How a Nanobody Grips a Small Strand-and-Loop Domain: A Walk Through Sixteen-Odd ContactsThe target is a DUF6916 domain-containing protein from Gammaproteobacteria, and DUF simply means a domain of unknown function. The binder is a nanobody of 122 residues. Both chains are numbered sequentially from their first residue.

The target reads: MDSYNFRNLTSIIGEKITVTDKQGNQVQLTLSSVTKNKIDGEQWEAFTASYIGSDGFHIPQGTYSFKHELFGEKQLFLVPNSQTSYETVVTRERANLAEA

The starting nanobody reads: QVQLQESGGGLVQAGGSLRLSCAVSGSVSSIYTTGWYRQAPGKQREFVASILDGGETFYRDSVKGRFTISRDNAKNTVYLQMNSLKPEDTAVYYCNADTALLRGTGKAQDYWGQGTQVTVSS

A model of the two together, with the target as the first chain:
């Protein structure tokens, strides 16, 4: 099961997530909220995680490694919303099974 | 280097209050977030509250409404006001501070205090 999921992220709101680029540069972002997207349901897992960074850096749009003890390491596409705010969107089809 | 010194722990009856202090010294201008974690015997350390350099605050759900984190920039001190304490709040409370990412192969620098015991009796 993918540990980067709505339930796990909701349990760590306020905690720091390490974000690493391809050159090994790392920053920390704070997970500020997690919201289920409209399409989330039996066929799709869909949610948006929002993050806050520091005024001391800005992360351009792109794919980065996200790391936290609870979900391990995931490659995620990050979109900046402002100088210090960012989001990732997960949309993935659930396996064609009746399980969550 | 950053040094963190906690104070304010102790023994208190359920329903009581304590205020923890974390004095931060050294290279304080590079700190991105300061916060509190706690660890009870036999359990993993868990997040309690944090305050970002922009002033945003976050709380673990089980303490929201009872605990308040704040910062006095003139004193470089972060406080955790703990009200309506419950026996399940019993733990060693650690102050934590993280810096912005350093260049190269470095990881974010995080700093921890030695911890202060909070014991809530029923």
């Amino acid at each position: 099961m993918d540990s980067y999921n709505f339930r796990n992220l909701t349990s760590i709101i306020g905690e720091k997530i390490t974000v690493t680029d391809k050159q090994g540069n790392q920053v920390q972002l704070t997970l500020s909220s997690v919201t289920k997207n409209k399409i989330d349901g039996e066929q799709w897992e869909a949610f948006t995680a929002s993050y806050i960074g520091s005024d001391g850096f800005h992360i351009p749009q792109g794919t980065y490694s996200f790391k936290h003890e609870l979900f391990g390491e995931k490659q995620l596409f990050l979109v900046p919303n402002s100088q210090t705010s960012y989001e990732t969107v997960v949309t993935r089809e659930r396996a064609n099974l009746a399980e969550a | 280097q950053v040094q963190l010194q906690e104070s304010g722990g102790g023994l208190v009856q359920a329903g009581g209050s304590l205020r923890l202090s974390c004095a931060v010294s050294g290279s304080v201008s590079s700190i991105y977030t300061t916060g509190w974690y706690r660890q009870a015997p036999g359990k993993q350390r868990e997040f309690v509250a944090s305050i970002l350099d922009g002033g945003e605050t976050f709380y673990r759900d089980s303490v929201k409404g009872r605990f308040t984190i704040s910062r006095d920039n003139a004193k470089n001190t972060v406080y955790l006001q703990m009200n309506s304490l419950k026996p399940e709040d019993t733990a060693v409370y650690y102050c934590n501070a993280d810096t912005a990412l350093l260049r190269g192969t470095g990881k974010a620098q995080d700093y921890w205090g030695q911890g202060t015991q909070v014991t809530v009796s029923s």

The site on the target combines strands and loops. The strand part includes G14, E15, K16, Q26, Q28, T30, S32 and I52; the loop part includes I13 and the run from G53 to F57. So a binder meets a positive charge at K16, negative charges at E15 and D55, greasy surface at I13, I52 and F57, and polar groups between them.

The starting binder touches this site with all three CDRs. In CDR1, Y32 packs on Q28, G53 and S54 and hydrogen-bonds around T30 and I52, while T33 packs on K16. In CDR2, L52 lies on T30 and I52, D53 hydrogen-bonds to S54, E56 packs on I52, and F58 covers G14, T30 and S32. In CDR3, D98 pairs its charge with K16, N96 hydrogen-bonds to K16, and A108 rests on Q28. F47, from the framework, packs on G14 and E15. Whether a swap is said to help, hurt or change nothing, that is a computed estimate, and so are the structures; nothing here has been measured.

We begin in CDR1 with S30R. Affinity for the target is predicted to improve, so R30 is carried forward. The old serine has no steady contact with the target. The arginine forms a salt bridge with the target's D55, and that pairing of opposite charges is the likely reason for the gain. The binder's own D53 now also sits near D55, a like-charge neighbor that may cost something.

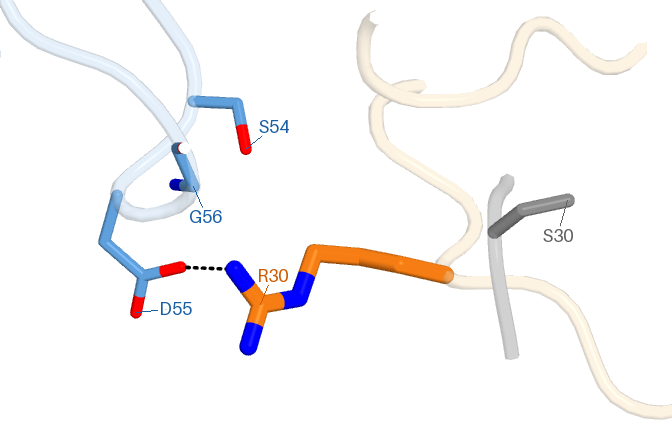
S30R in close-up, with the old side chain in gray, the new one in orange, and the target's S54, D55 and G56 in blue. These views use one predicted model apiece and draw its polar contacts as dashes; the discussion ignores those that don't recur across predictions.

Next is CDR2, and the variant is L52V. In the model this swap appears to compromise binding severely, and the incumbent keeps L52. That leucine packs on the target's T30 and I52. Valine is also greasy but smaller, so it may fill the space less well. The model finds no placement it trusts for this variant, so that reading is tentative.

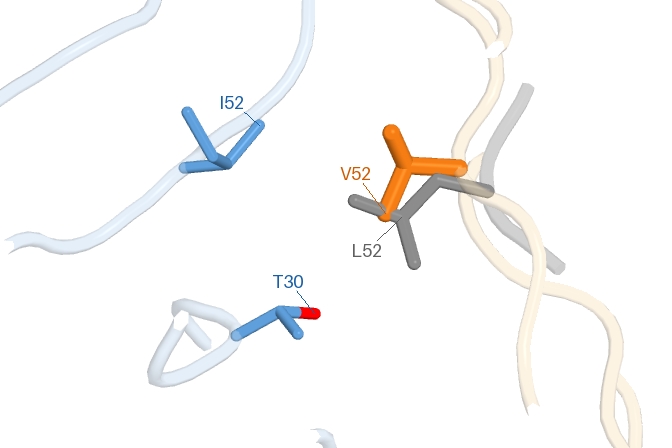
L52V in close-up, beside the target's T30 and I52.

Now to CDR3, where D98G is being evaluated. The resulting binder is predicted to be looser than the incumbent, so D98 stays. The aspartate packs on K16 and pairs with its charge; glycine has no side chain to do either, and keeps only marginal contact with K16 and Q28. The binder's D110 picks up a salt bridge with K16 and T33 packs there too, yet R30 loses its bridge to D55. The lost charge pairing plausibly outweighs what is gained.

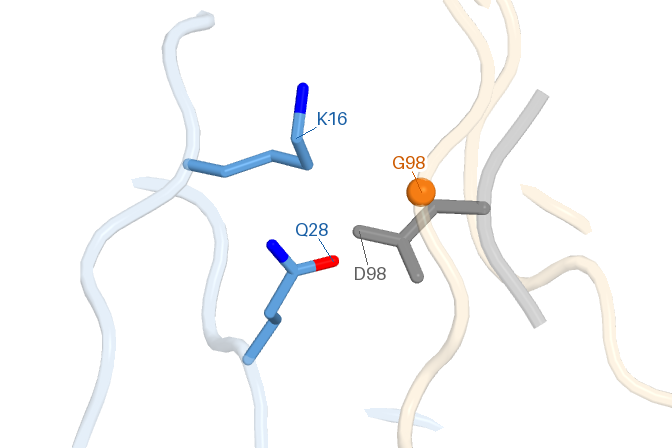
D98G in close-up, beside the target's K16 and Q28.

Back in CDR2, we take F58Y. Predicted affinity worsens, and F58 is retained. The contacts give little help here: phenylalanine and tyrosine both pack on I13, G14, T30 and S32. What differs is one added hydroxyl, which may be unwelcome in a spot that a purely greasy ring fills, but the contact list does not show it.

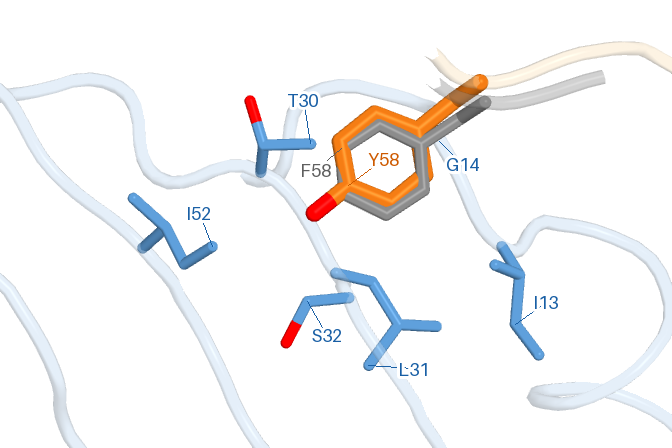
F58Y in close-up, beside the target's I13, G14, T30, L31, S32 and I52.

In CDR1 again, the variant is Y32L. It appears to compromise binding in the prediction, and the incumbent keeps its tyrosine. Y32 packs on Q28, G53 and S54, and its side chain hydrogen-bonds to T30 and to the backbone of T30 and I52. Leucine packs on S54 and F57 but cannot make those hydrogen bonds, which probably explains the loss. Elsewhere D98 gains packing on Q28 and A108 on Q26, while E56 comes off I52.

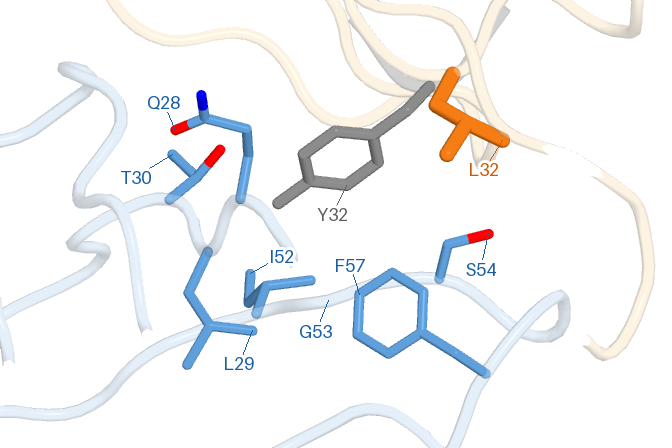
Y32L in close-up, beside the target's Q28, L29, T30, I52, G53, S54 and F57.

The next variant joins four swaps: R30P + L52A + D98F + G106P. The resulting binder is predicted to be far looser than the incumbent, and none of the four is kept. At stake are the R30 bridge to D55, the L52 packing on T30 and I52, the D98 bridge to K16, and a backbone-to-backbone hydrogen bond between G106 and the target's Q26. Proline and phenylalanine carry no charge to replace the two bridges, which may be part of the trouble. With no trustworthy pose, the blame cannot be divided.

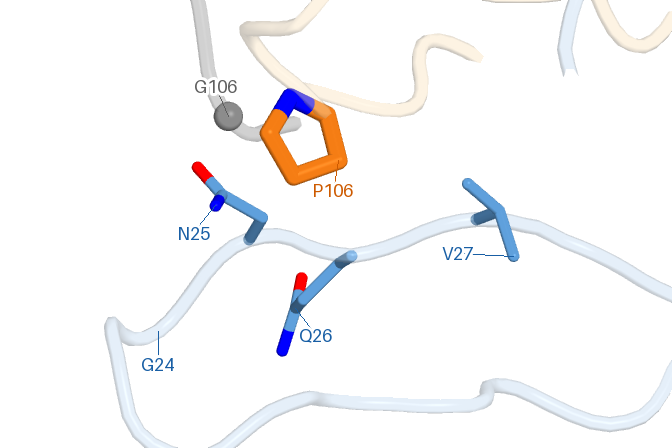
G106P, laid onto the earlier design's pose, beside the target's G24, N25, Q26 and V27.

Here L52V returns with company, as L52V + K107F. Predicted affinity for the target drops sharply, and the incumbent stands. L52 still has its place on T30 and I52, while K107 only grazes Q26. The smaller valine may again be a handicap, but the model commits to no pose, so what F107 does here remains unknown.

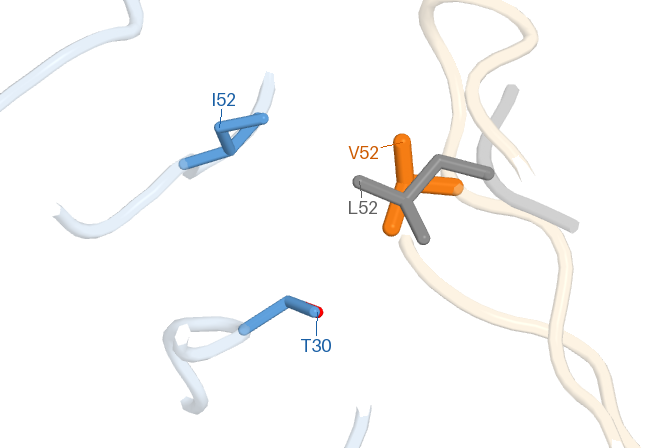
L52V, from the variant that also carries K107F, beside the target's T30 and I52.

At position 58 we now try F58T. The swap appears to compromise binding badly, by prediction, and F58 remains. The phenylalanine packs across I13, G14, T30 and S32. Threonine is much smaller and partly polar, so it likely cannot cover that surface, though there is no reliable pose to confirm it.

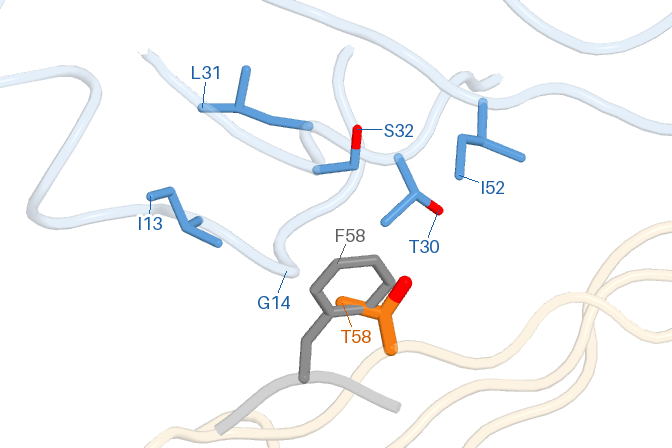
F58T in close-up, beside the target's I13, G14, T30, L31, S32 and I52.

Four swaps come together next: L52V + D98G + T99I + K107F. This binder is predicted to be tighter than the incumbent, and all four are carried forward. V52 keeps its packing on T30 but loses I52, and G98 gives up the bridge to K16. In exchange, F107 packs on Q26, where the lysine had little hold, T33 packs on K16, and R30 adds a hydrogen bond to S54. Y32 shifts too: it gives up Q28 and its hydrogen bonds at T30, and packs on F57. I99, like T99 before it, has no steady contact. The added aromatic surface of F107 may help, but L52V + K107F fared far worse without the other two swaps, so the credit belongs to the combination.

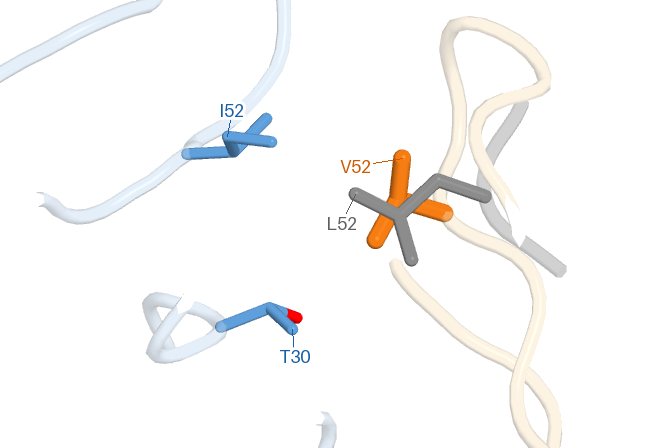
L52V, from the four-swap variant with D98G, T99I and K107F, beside the target's T30 and I52.

From this new incumbent, the variant is V52R + D53Y + F58K + A108G. Affinity is predicted to worsen greatly, and the four positions stay as they were. V52 packs on T30, D53 hydrogen-bonds to S54, F58 covers I13, G14, T30, S32 and now I52, and A108 lightly touches Q26 and Q28. Placing charged arginine and lysine where greasy side chains sit is a plausible cause, but the pose is unreliable and the swaps are not separated.

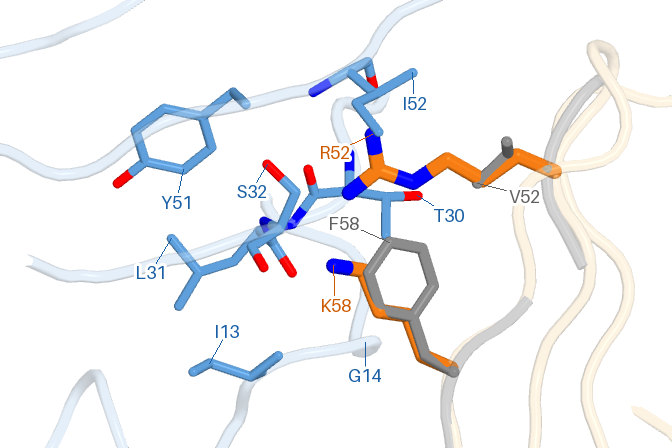
F58K and V52R, laid onto the earlier design's pose, beside the target's I13, G14, T30, L31, S32, Y51 and I52.

CDR3 comes up again with G106H + D110T. The pair appears to compromise binding heavily in the computed ranking, and neither swap is kept. In the incumbent, D110 holds a salt bridge with K16, and G106 just brushes Q26. In the variant the binder sits differently on the target: T110 packs on D55 and Q83, and hydrogen-bonds to Q83 and to the backbone of D55 and F57, while H106 only skims N25. Losing the negative charge that answers K16 may have helped unseat the original pose.

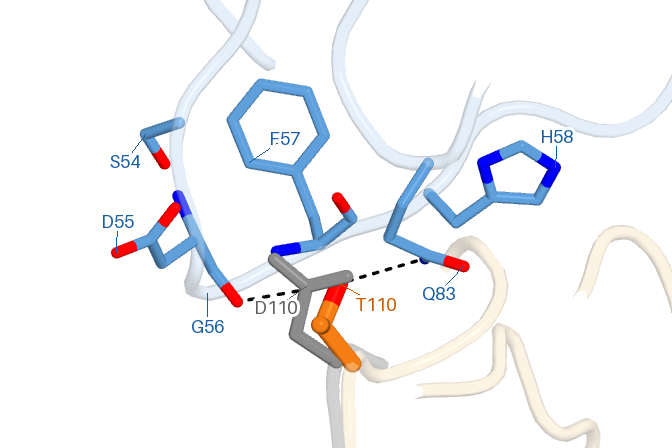
D110T, with the old binder laid onto the new pose, beside the target's S54, D55, G56, F57, H58 and Q83.

A single CDR2 swap follows, E56N. The resulting binder is predicted to be far looser than the incumbent, so E56 stays. The glutamate packs on I52. Asparagine has a shorter side chain and may not reach as well, but that is a guess, since the model gives no dependable pose.

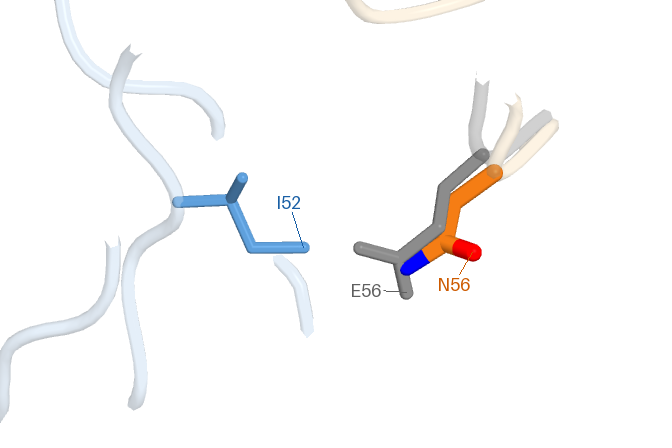
E56N in close-up, beside the target's I52.

Now four swaps across CDR1 and CDR2: R30P + T33G + S50P + V52I. Predicted affinity falls far below the incumbent's, and all four are dropped. R30 hydrogen-bonds to S54, bridges to D55 and packs on G56; T33 packs on K16; the S50 side chain hydrogen-bonds to the backbone of G14; V52 packs on T30. Proline at 30 and at 50 cannot supply those polar side-chain contacts, a likely contribution. The share of each swap stays unknown, and the pose is not one to lean on.

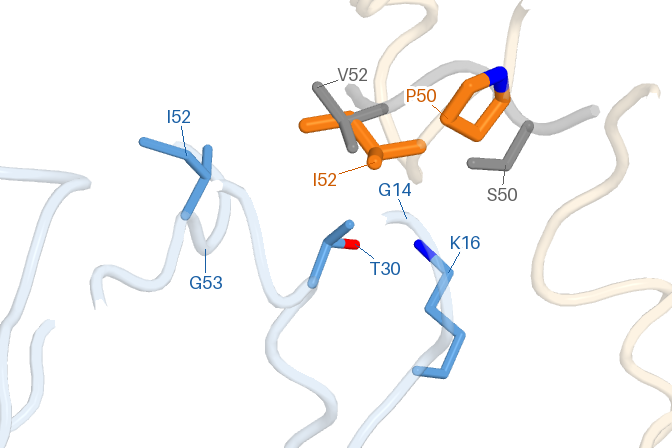
V52I and S50P in close-up, beside the target's G14, K16, T30, I52 and G53.

The next pair is R30G + E56F. By prediction it appears to compromise binding severely, and the incumbent keeps R30 and E56. Glycine removes everything the arginine side chain does at S54, D55 and G56, which could account for much of the loss. Phenylalanine at 56 is larger and greasier than glutamate, but without a confident pose we cannot tell how it meets I52.

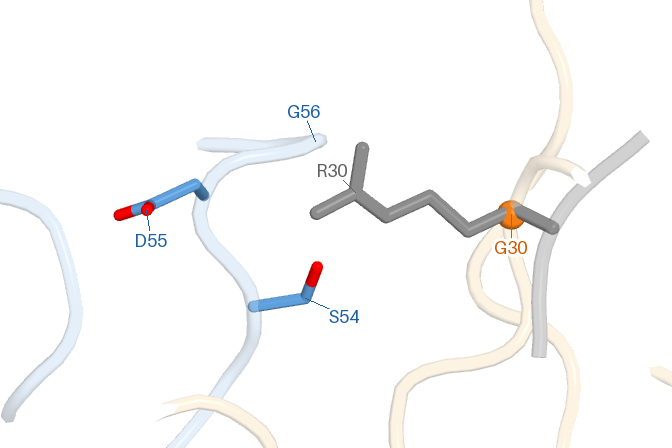
R30G in close-up, beside the target's S54, D55 and G56.

Position 58 is tested once more, with F58L. This binder is predicted to be far looser than the incumbent, and F58 stays. Leucine is greasy but has no aromatic ring, so greasiness alone seems not to be enough on the patch formed by I13, G14, T30, S32 and I52. The model shows no firm pose, so the contacts themselves cannot settle it.

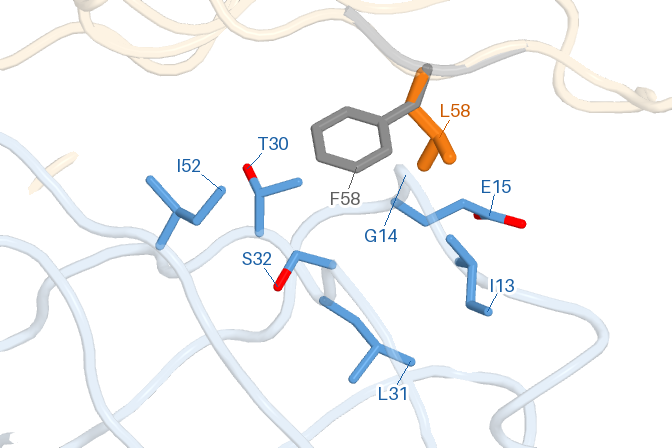
F58L, laid onto the earlier design's pose, beside the target's I13, G14, E15, T30, L31, S32 and I52.

The variant now is Y32G + L101T. Affinity for the target is predicted to improve by a large margin, and both swaps are carried forward. Y32 had been packing on S54 and F57; G32 has no steady contact, and neither L101 nor T101 touches the target steadily. The gains lie elsewhere: F107 packs on F57, A108 packs on Q26, and T33 hydrogen-bonds to T30. Removing the bulky tyrosine may let F107 take over at F57. This need not clash with the Y32L result, because the tyrosine's hydrogen bonds at T30 had already gone in this incumbent. The two swaps were never tried apart, so their shares are unknown.

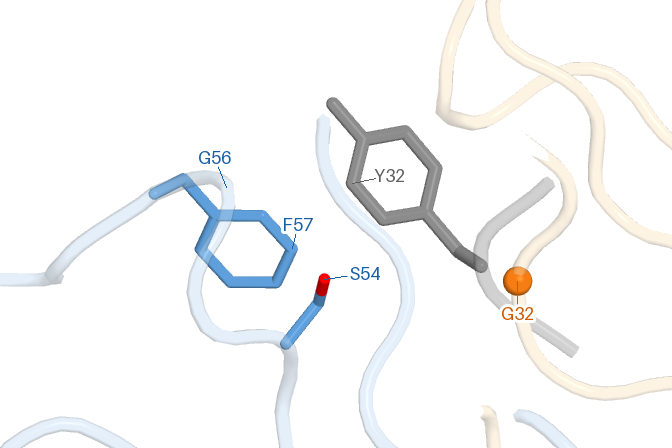
Y32G in close-up, beside the target's S54, G56 and F57.

That variant is the overall best, predicted to bind far more tightly than the starting design. It carries S30R, Y32G, L52V, D98G, T99I, L101T and K107F, and its modelled interface is a confident one.

The final nanobody reads: QVQLQESGGGLVQAGGSLRLSCAVSGSVSRIGTTGWYRQAPGKQREFVASIVDGGETFYRDSVKGRFTISRDNAKNTVYLQMNSLKPEDTAVYYCNAGIATLRGTGFAQDYWGQGTQVTVSS

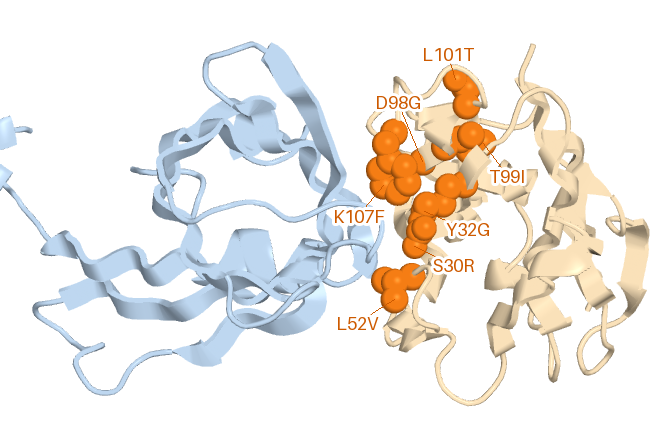
The whole final complex, with the target in pale blue, the binder in pale orange, and the side chains that differ from the start as orange spheres.

So what does this target want from a binder? The clearest message is at position 58. The predictions favor phenylalanine there, packed over I13, G14, T30, S32 and I52; tyrosine is worse, and threonine and leucine are far worse.

K16 calls for a negative charge. D98 supplies it at first, and D110 does in the final design, so the predictions favor keeping at least one of them in place. D98G alone is unfavorable, yet it is tolerated within a larger set of swaps.

Near S54 and D55, the predictions favor arginine at 30. In the final model it hydrogen-bonds to S54 and packs on G56, though the D55 bridge is no longer among the listed contacts. D53 also hydrogen-bonds to S54. E56, on I52, is better left alone: asparagine is far worse, and phenylalanine failed only in company with R30G.

Some positions depend on their surroundings. At 52, a greasy side chain suits T30 and I52, but valine does well only with the right partners. At 32, tyrosine beats leucine while it holds its hydrogen bonds; later, glycine arrives in a much better design, where F107 packs on S54 and F57. Since L101T came along too, that lesson keeps some doubt.

As for what to avoid, the predictions speak against shrinking or altering F58, and against stripping charge from K16's partners without a replacement. They also give no support to prolines at 30, 50 or 106, or to charged side chains at 52 and 58, though those were tried only in groups.